Reading a minibinder's interface with a mycobacterial SRPBCC protein

The starting design is a 64-residue minibinder that sits against an SRPBCC family protein from Mycobacterium. Its second strand pairs with a target strand, while its first helix leans on a helical stretch nearby. All structures and binding effects described here are computed predictions, not experimental findings.

Target sequence: MSKLYRYRVSRHVAADPATVWDVVSDHAGMAEWTPFRKSIVEKPGEPHPNGTGTVRALYLLGPPTREQVVEFEPPRRLRYMLLSGLPFRDYIGEVTVEPEGTDTRLTTELSFRTRIPGSQFFGPIAIRRGTNGAARLAEKRAKYRSY

Starting design: MFAAVTLRFKRKGGKMTLDEIVDAYAKSTDSEDNEDDLISYNYEPNKATIEYLDGSTVTITVED

Binder Ile39, Tyr41 and Tyr43 form backbone hydrogen bonds along the target's Arg6, Arg8 and Ser10. From the binder's helix, Asp19 and Asp23 form salt bridges with target Arg136 and Arg128, respectively. Each step makes substitutions in the best binder so far, the running best, which is replaced only when a variant improves on it.

Step 1. Can the Asn42Asp variant out-bind the starting design?

Result: No, it is predicted to fall short. Binder Asn42, on the pairing strand, only grazes target Ser10, and the variant cannot be placed reliably. So faint a contact does not explain the loss.

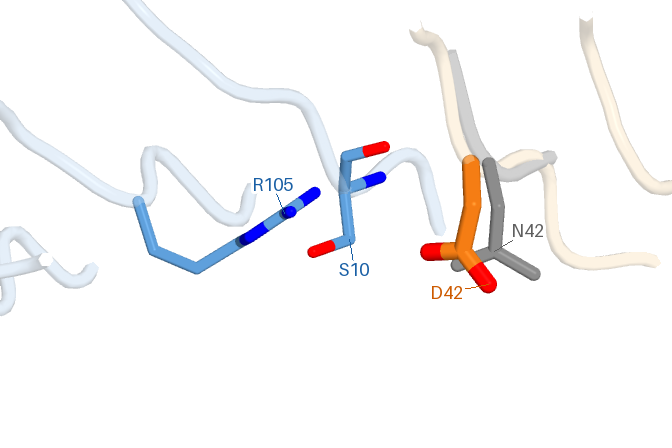
Asn42Asp near target Ser10 and Arg105, with the old side chain gray, the new one orange and target residues blue. In every panel, a dashed line is a polar contact in that particular model; the text goes by what most predictions agree on, which may be fewer bonds.

Step 2. Is the variant with Asp30Ile, Glu35Tyr and Ser40Trp worse at binding than the running best?

Result: Yes, it is computed to be worse. Beforehand, binder Asp30 rests on target Phe121, Glu35 on target Lys3, and Ser40 just reaches target Arg8. The variant's position is uncertain, and no single substitution can be blamed.

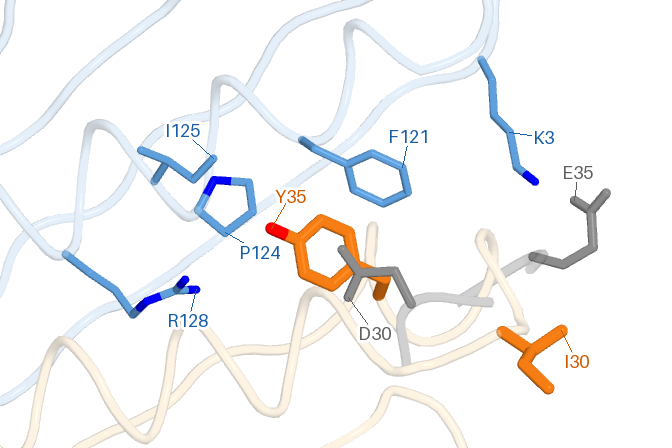
Glu35Tyr and Asp30Ile laid onto the earlier pose, with target Lys3, Phe121 and Pro124.

Step 3. Should Tyr43Phe be avoided?

Result: Yes, predicted binding drops. Binder Tyr43 lies against target Val9, Arg11 and Arg128. Phenylalanine keeps the ring and lacks only the hydroxyl, yet gives no dependable placement. This suggests that a polar tip suits these partly charged surroundings.

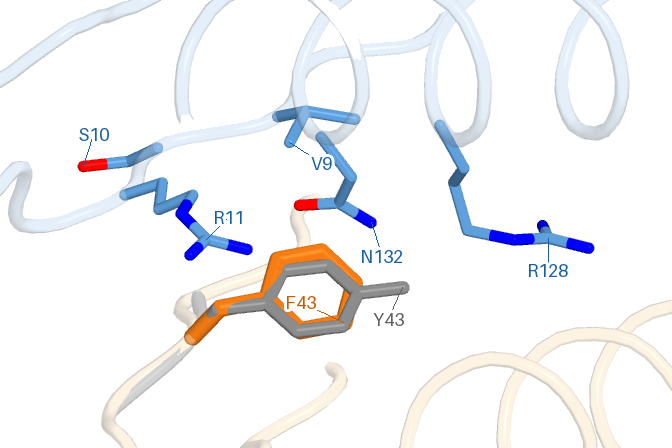
Tyr43Phe laid onto the earlier pose, among target Val9, Arg11, Arg128 and Asn132.

Step 4. Does Asp30Leu strengthen or weaken the complex?

Result: It strengthens the modelled complex and is carried forward. Both side chains reach from the binder's helix to target Phe121. The partner is unchanged, so the gain probably comes from chemistry: a hydrocarbon side chain can cover an aromatic ring without the cost of stripping water from a charge.

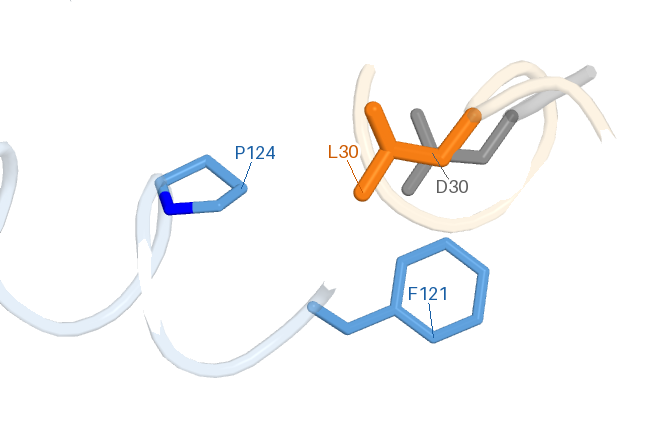
Asp30Leu beside target Phe121 and Pro124.

Step 5. Should Leu30Glu, Ile39Glu and Asn42Ser go into an affinity-maturation round?

Result: No, together they are expected to undermine binding. Acids replace binder Leu30 and Ile39, which lie against target Phe121 and Tyr7, and no clear binding arrangement emerges. Charge beside those rings is a plausible cause, though Asn42Ser may contribute.

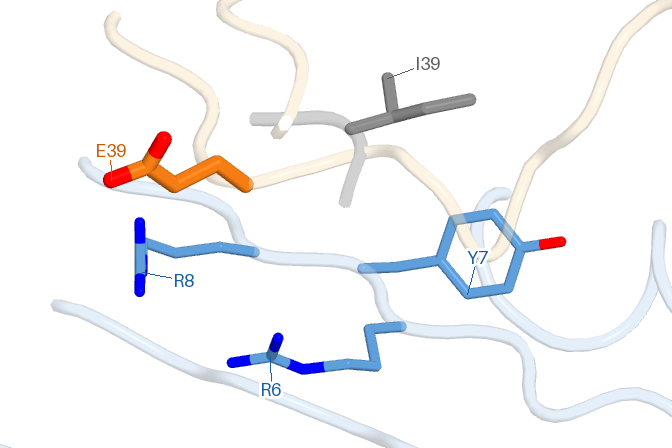
Ile39Glu laid onto the earlier pose, with target Arg6, Tyr7 and Arg8.

Step 6. Can a variant with Tyr41Leu, Asn42Arg and Tyr43Ile out-bind the running best?

Result: No, it falls far short in the prediction. Binder Tyr41 spans the target's strand and helix, touching Val9 and Pro124 and hydrogen bonding to Arg128, while binder Tyr43 covers target Val9 and Arg11. The variant has no reliable placement. Shorter aliphatic side chains probably cannot do the same work, but the arginine's effect is not separated out.

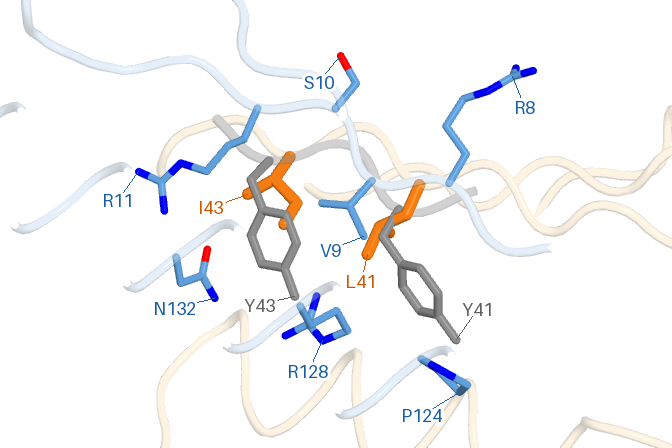
Tyr43Ile and Tyr41Leu with target Val9, Arg11, Pro124 and Arg128.

Step 7. Is the Asp19Met variant worse at binding than the running best?

Result: Yes, it is predicted to be far worse. Binder Asp19 touches target Asn132 and pairs its charge with target Arg136. Neutral methionine cannot make that salt bridge, which may be why the variant finds no convincing position.

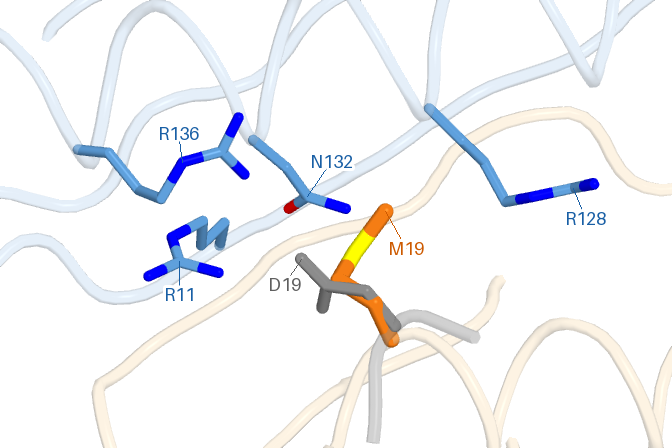
Asp19Met laid onto the earlier pose, near target Arg11, Asn132 and Arg136.

Step 8. Should the combination of Leu30Val, Glu35Gln and Asp36Leu be avoided?

Result: Yes, computed binding drops sharply. Binder Leu30 meets target Phe121, while binder Glu35 has a backbone hydrogen bond with target Lys3, which binder Asp36 also brushes. The new geometry is uncertain. A shorter reach toward the ring and the removal of acids near the lysine could both matter.

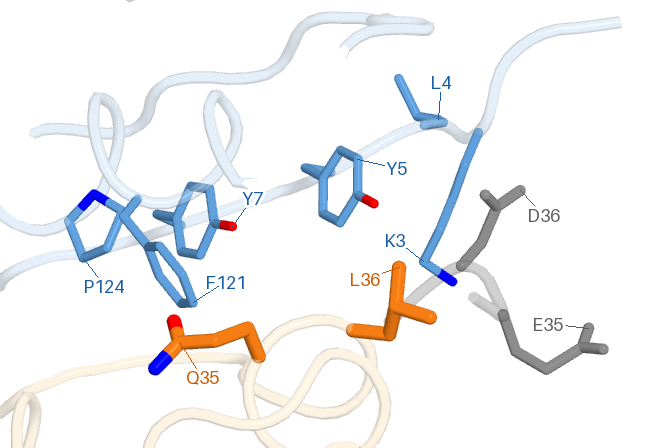
Glu35Gln and Asp36Leu laid onto the earlier pose, with target Lys3, Tyr5, Tyr7 and Phe121.

Step 9. Does Leu38Ser strengthen or weaken the complex?

Result: It greatly strengthens the predicted complex and joins Leu30 in the running best. Binder Leu38, on the pairing strand, lies across target Arg6, Tyr7 and Arg8, whereas serine only skims target Arg6. Hydrogen bonds appear farther along, from binder Asn42 to target Arg105 and from binder Tyr43 to target Asn132. A small polar residue may suit the flanking arginines and let the strands settle together. More contact at one position need not mean a better interface.

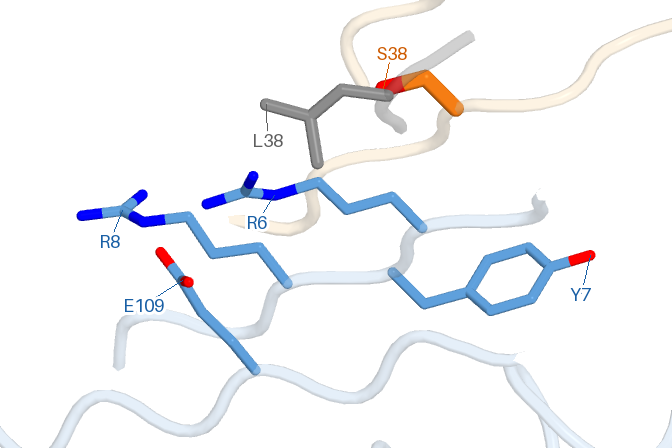
Leu38Ser with target Arg6, Tyr7, Arg8 and Glu109.

Step 10. Do Leu30Asp, Ser38Ile and Tyr43Ile belong in an affinity-maturation round?

Result: No, they are expected to undermine binding badly. The binder sits differently, and none of these positions keeps a stable contact. The set reverses step 4, returns bulk to position 38 and removes the tyrosine that bonds to target Asn132, so each change is a suspect.

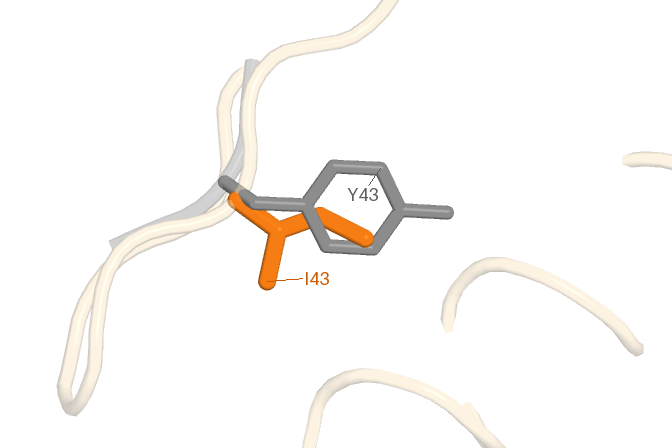
Tyr43Ile, with the old binder laid onto the new pose and no target residue close enough to draw.

Step 11. Can a variant with Val22Ile, Asn34Leu and Tyr41Leu out-bind the running best?

Result: No, its modelled binding is far weaker. Beforehand, binder Val22 grazes target Arg128, Asn34 engages target Gln120 and Phe121, and Tyr41 bridges the target's strand and helix. The binder shifts, and none of the replacements holds on. Binder Asp19 also loses target Arg11 and Asn132, and binder Asp37 its backbone pairing with target Arg6. Tyr41Leu recurs from step 6 but is not isolated in either.

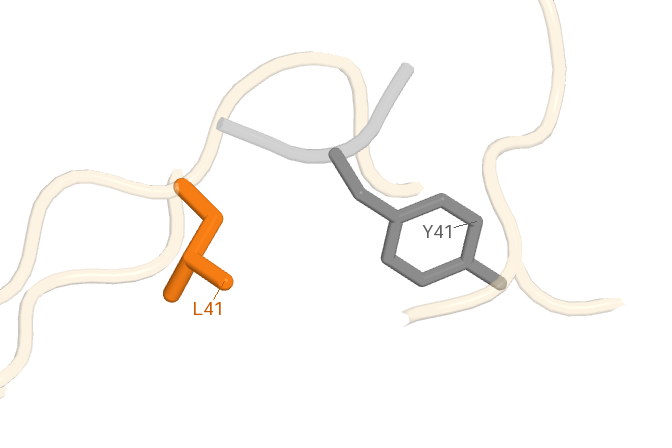
Tyr41Leu, with the old binder laid onto the new pose and no target residue within drawing range.

Step 12. Is the variant with Asn34Tyr, Ile39Asn and Tyr41Trp a poorer binder than the running best?

Result: Yes, it is predicted to be much poorer, and its placement is unresolved. Asparagine gives up the nonpolar surface that binder Ile39 offers target Tyr7. The larger side chains at binder positions 34 and 41 might also crowd target Phe121 and Pro124.

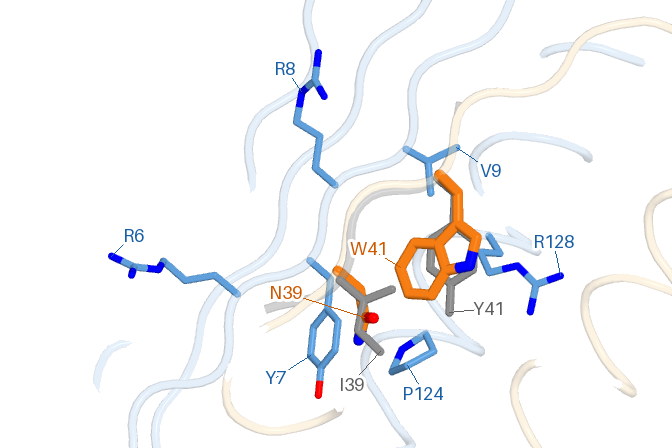
Tyr41Trp and Ile39Asn with target Tyr7, Val9, Pro124 and Arg128.

Step 13. Should Asp19Trp, Asp37Tyr and Asn42His be avoided as a set?

Result: Yes, predicted binding falls steeply. Binder Asp19 forms salt bridges with target Arg11 and Arg136, loop residue Asp37 rests on target Lys3, and Asn42 bonds to target Arg105. The variant yields no trustworthy arrangement. Removing acids from these basic surroundings probably hurts, consistent with step 7.

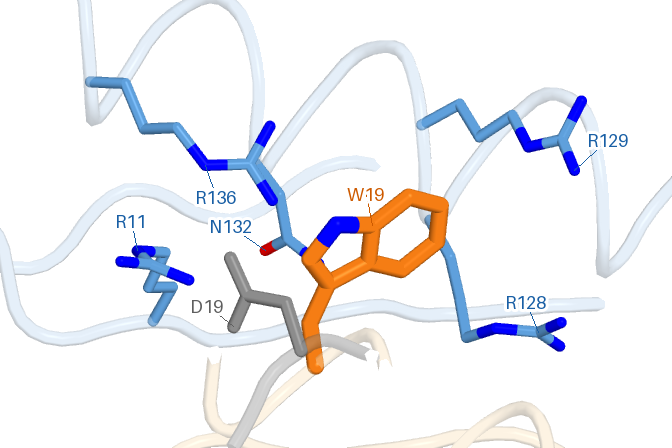
Asp19Trp laid onto the earlier pose, among target Arg11, Asn132 and Arg136.

Step 14. Does Ala4Arg strengthen or weaken the complex?

Result: It does neither in the prediction, so the running best stands. Position 4 is on the binder's first strand, where neither side chain makes lasting contact with the target.

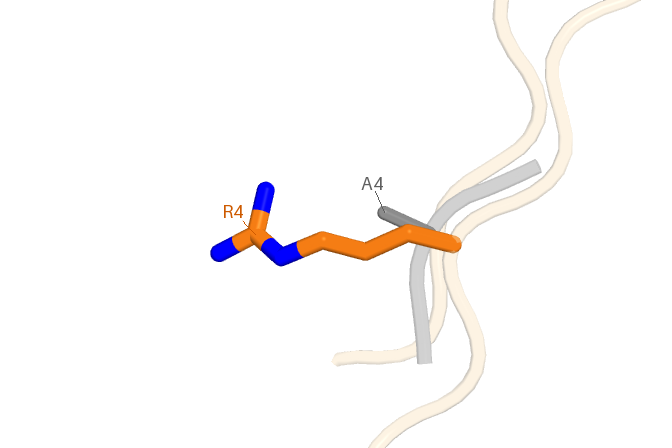
Ala4Arg, with no target residue near enough to draw.

Step 15. Should Ile39Trp go into an affinity-maturation round?

Result: No, it is computed to weaken binding severely. Binder Ile39 pairs its backbone with target Arg6 and Arg8 and nestles against target Tyr7. Tryptophan keeps only the bond to target Arg8. Its bulk seems to pry part of the pairing open, showing how a side chain can cost a backbone bond.

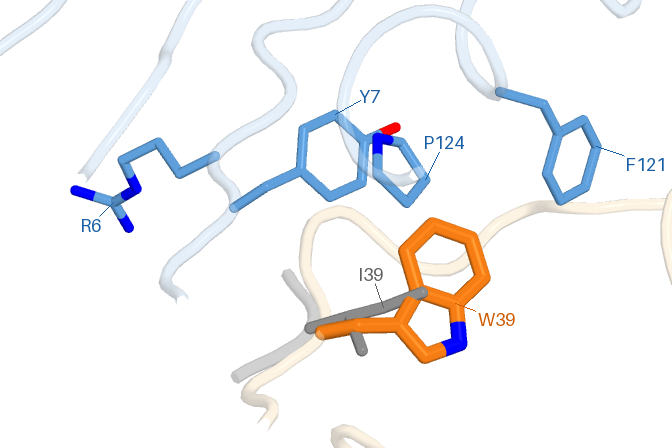
Ile39Trp with target Arg6, Tyr7, Phe121 and Pro124.

Step 16. Can the Glu44Asp variant out-bind the running best?

Result: No, the prediction is a tie, and binder Glu44 stays. Either acid forms a salt bridge with target Arg105 while sitting near the like charge of target Glu100. The hydrogen bond from binder Tyr43 to target Asn132 disappears at no evident cost, so that bond alone is unlikely to explain the tyrosine's value.

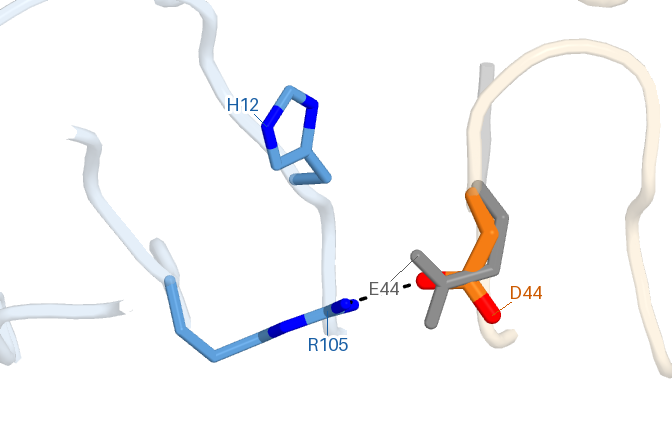
Glu44Asp beside target His12 and Arg105.

Step 17. Is the variant with Ala4Arg, Asp36Asn and Asn42Thr worse at binding than the running best?

Result: No, it is predicted to be better, and all three are carried forward. Binder Arg4 stays out of contact, Asn36 brushes target Tyr7 as well as Tyr5, and Thr42 trades a hydrogen bond for light contact with target Ser10 and Arg105. Binder Asn34 gains packing against target Gln120, while binder Leu30 loses target Phe121. These mixed changes do not clearly explain the gain. Ala4Arg is neutral alone, which hints at the other two without separating them.

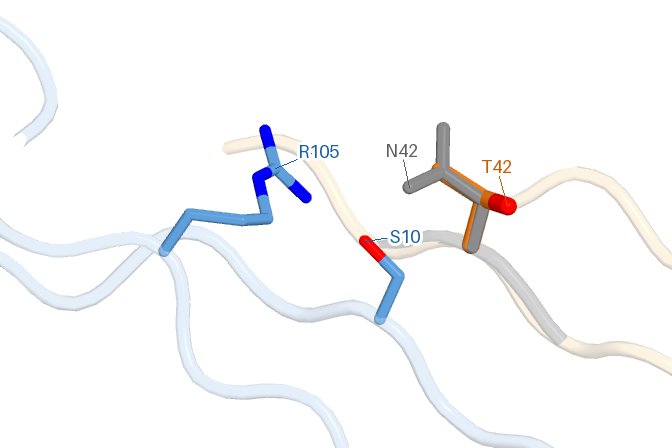
Asn42Thr near target Ser10 and Arg105.

Step 18. Should Ile39Tyr be avoided?

Result: Yes, modelled binding drops. Like tryptophan, tyrosine keeps the backbone pairing with target Arg8 but loses target Arg6 and Tyr7. Binder Asn34 also lets go of target Gln120, and binder Asp37 no longer rests on target Lys3. A large ring again appears to fit poorly here.

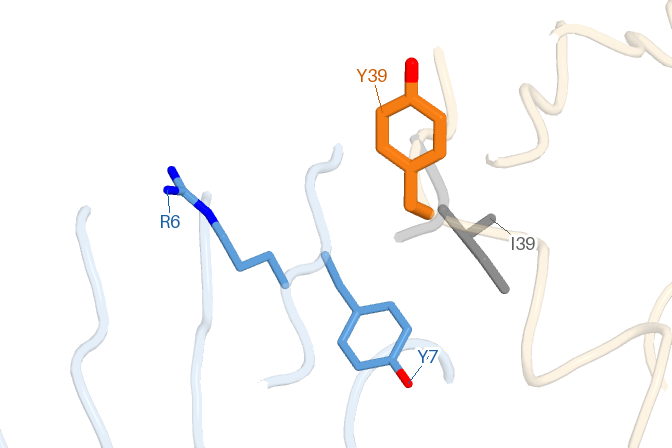
Ile39Tyr beside target Arg6 and Tyr7.

The best design of the series is the one from step 17. It carries Ala4Arg, Asp30Leu, Asp36Asn, Leu38Ser and Asn42Thr, has a confidently modelled interface, and is predicted to bind far better than the start.

Final design: MFARVTLRFKRKGGKMTLDEIVDAYAKSTLSEDNENDSISYTYEPNKATIEYLDGSTVTITVED

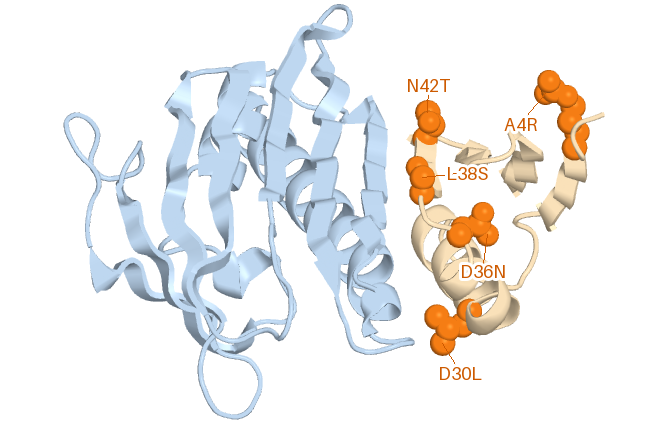
The whole final complex, with the target pale blue, the binder pale orange and side chains that differ from the start as orange spheres.

For this target, the predictions favor a binder whose backbone, at positions 37, 39, 41 and 43, pairs along the target from Arg6 to His12. They prefer isoleucine at 39, against target Tyr7, over a large aromatic ring, and tyrosine over phenylalanine at 43. Binder Tyr41 links target Val9 to Pro124 and Arg128 and looks worth keeping, although it is only ever replaced alongside other changes.

Around that strand, the predictions favor acids facing the target's basic residues: binder Asp19 at target Arg11 and Arg136, and either acid at position 44 by target Arg105. Binder Asp23 and Asp37 follow the same pattern, with salt bridges to target Arg128 and Arg129 and to target Lys3, though neither is tested alone. Binder Asn34 covers target Gln120 and Phe121. Small, polar serine is strongly preferred to leucine at binder position 38, and leucine to aspartate at 30, even though its contact with target Phe121 does not persist. The changes to avoid, as modelled, are nonpolar bulk at 38, large rings at 39, loss of the strand's tyrosines and removal of the charge at 19.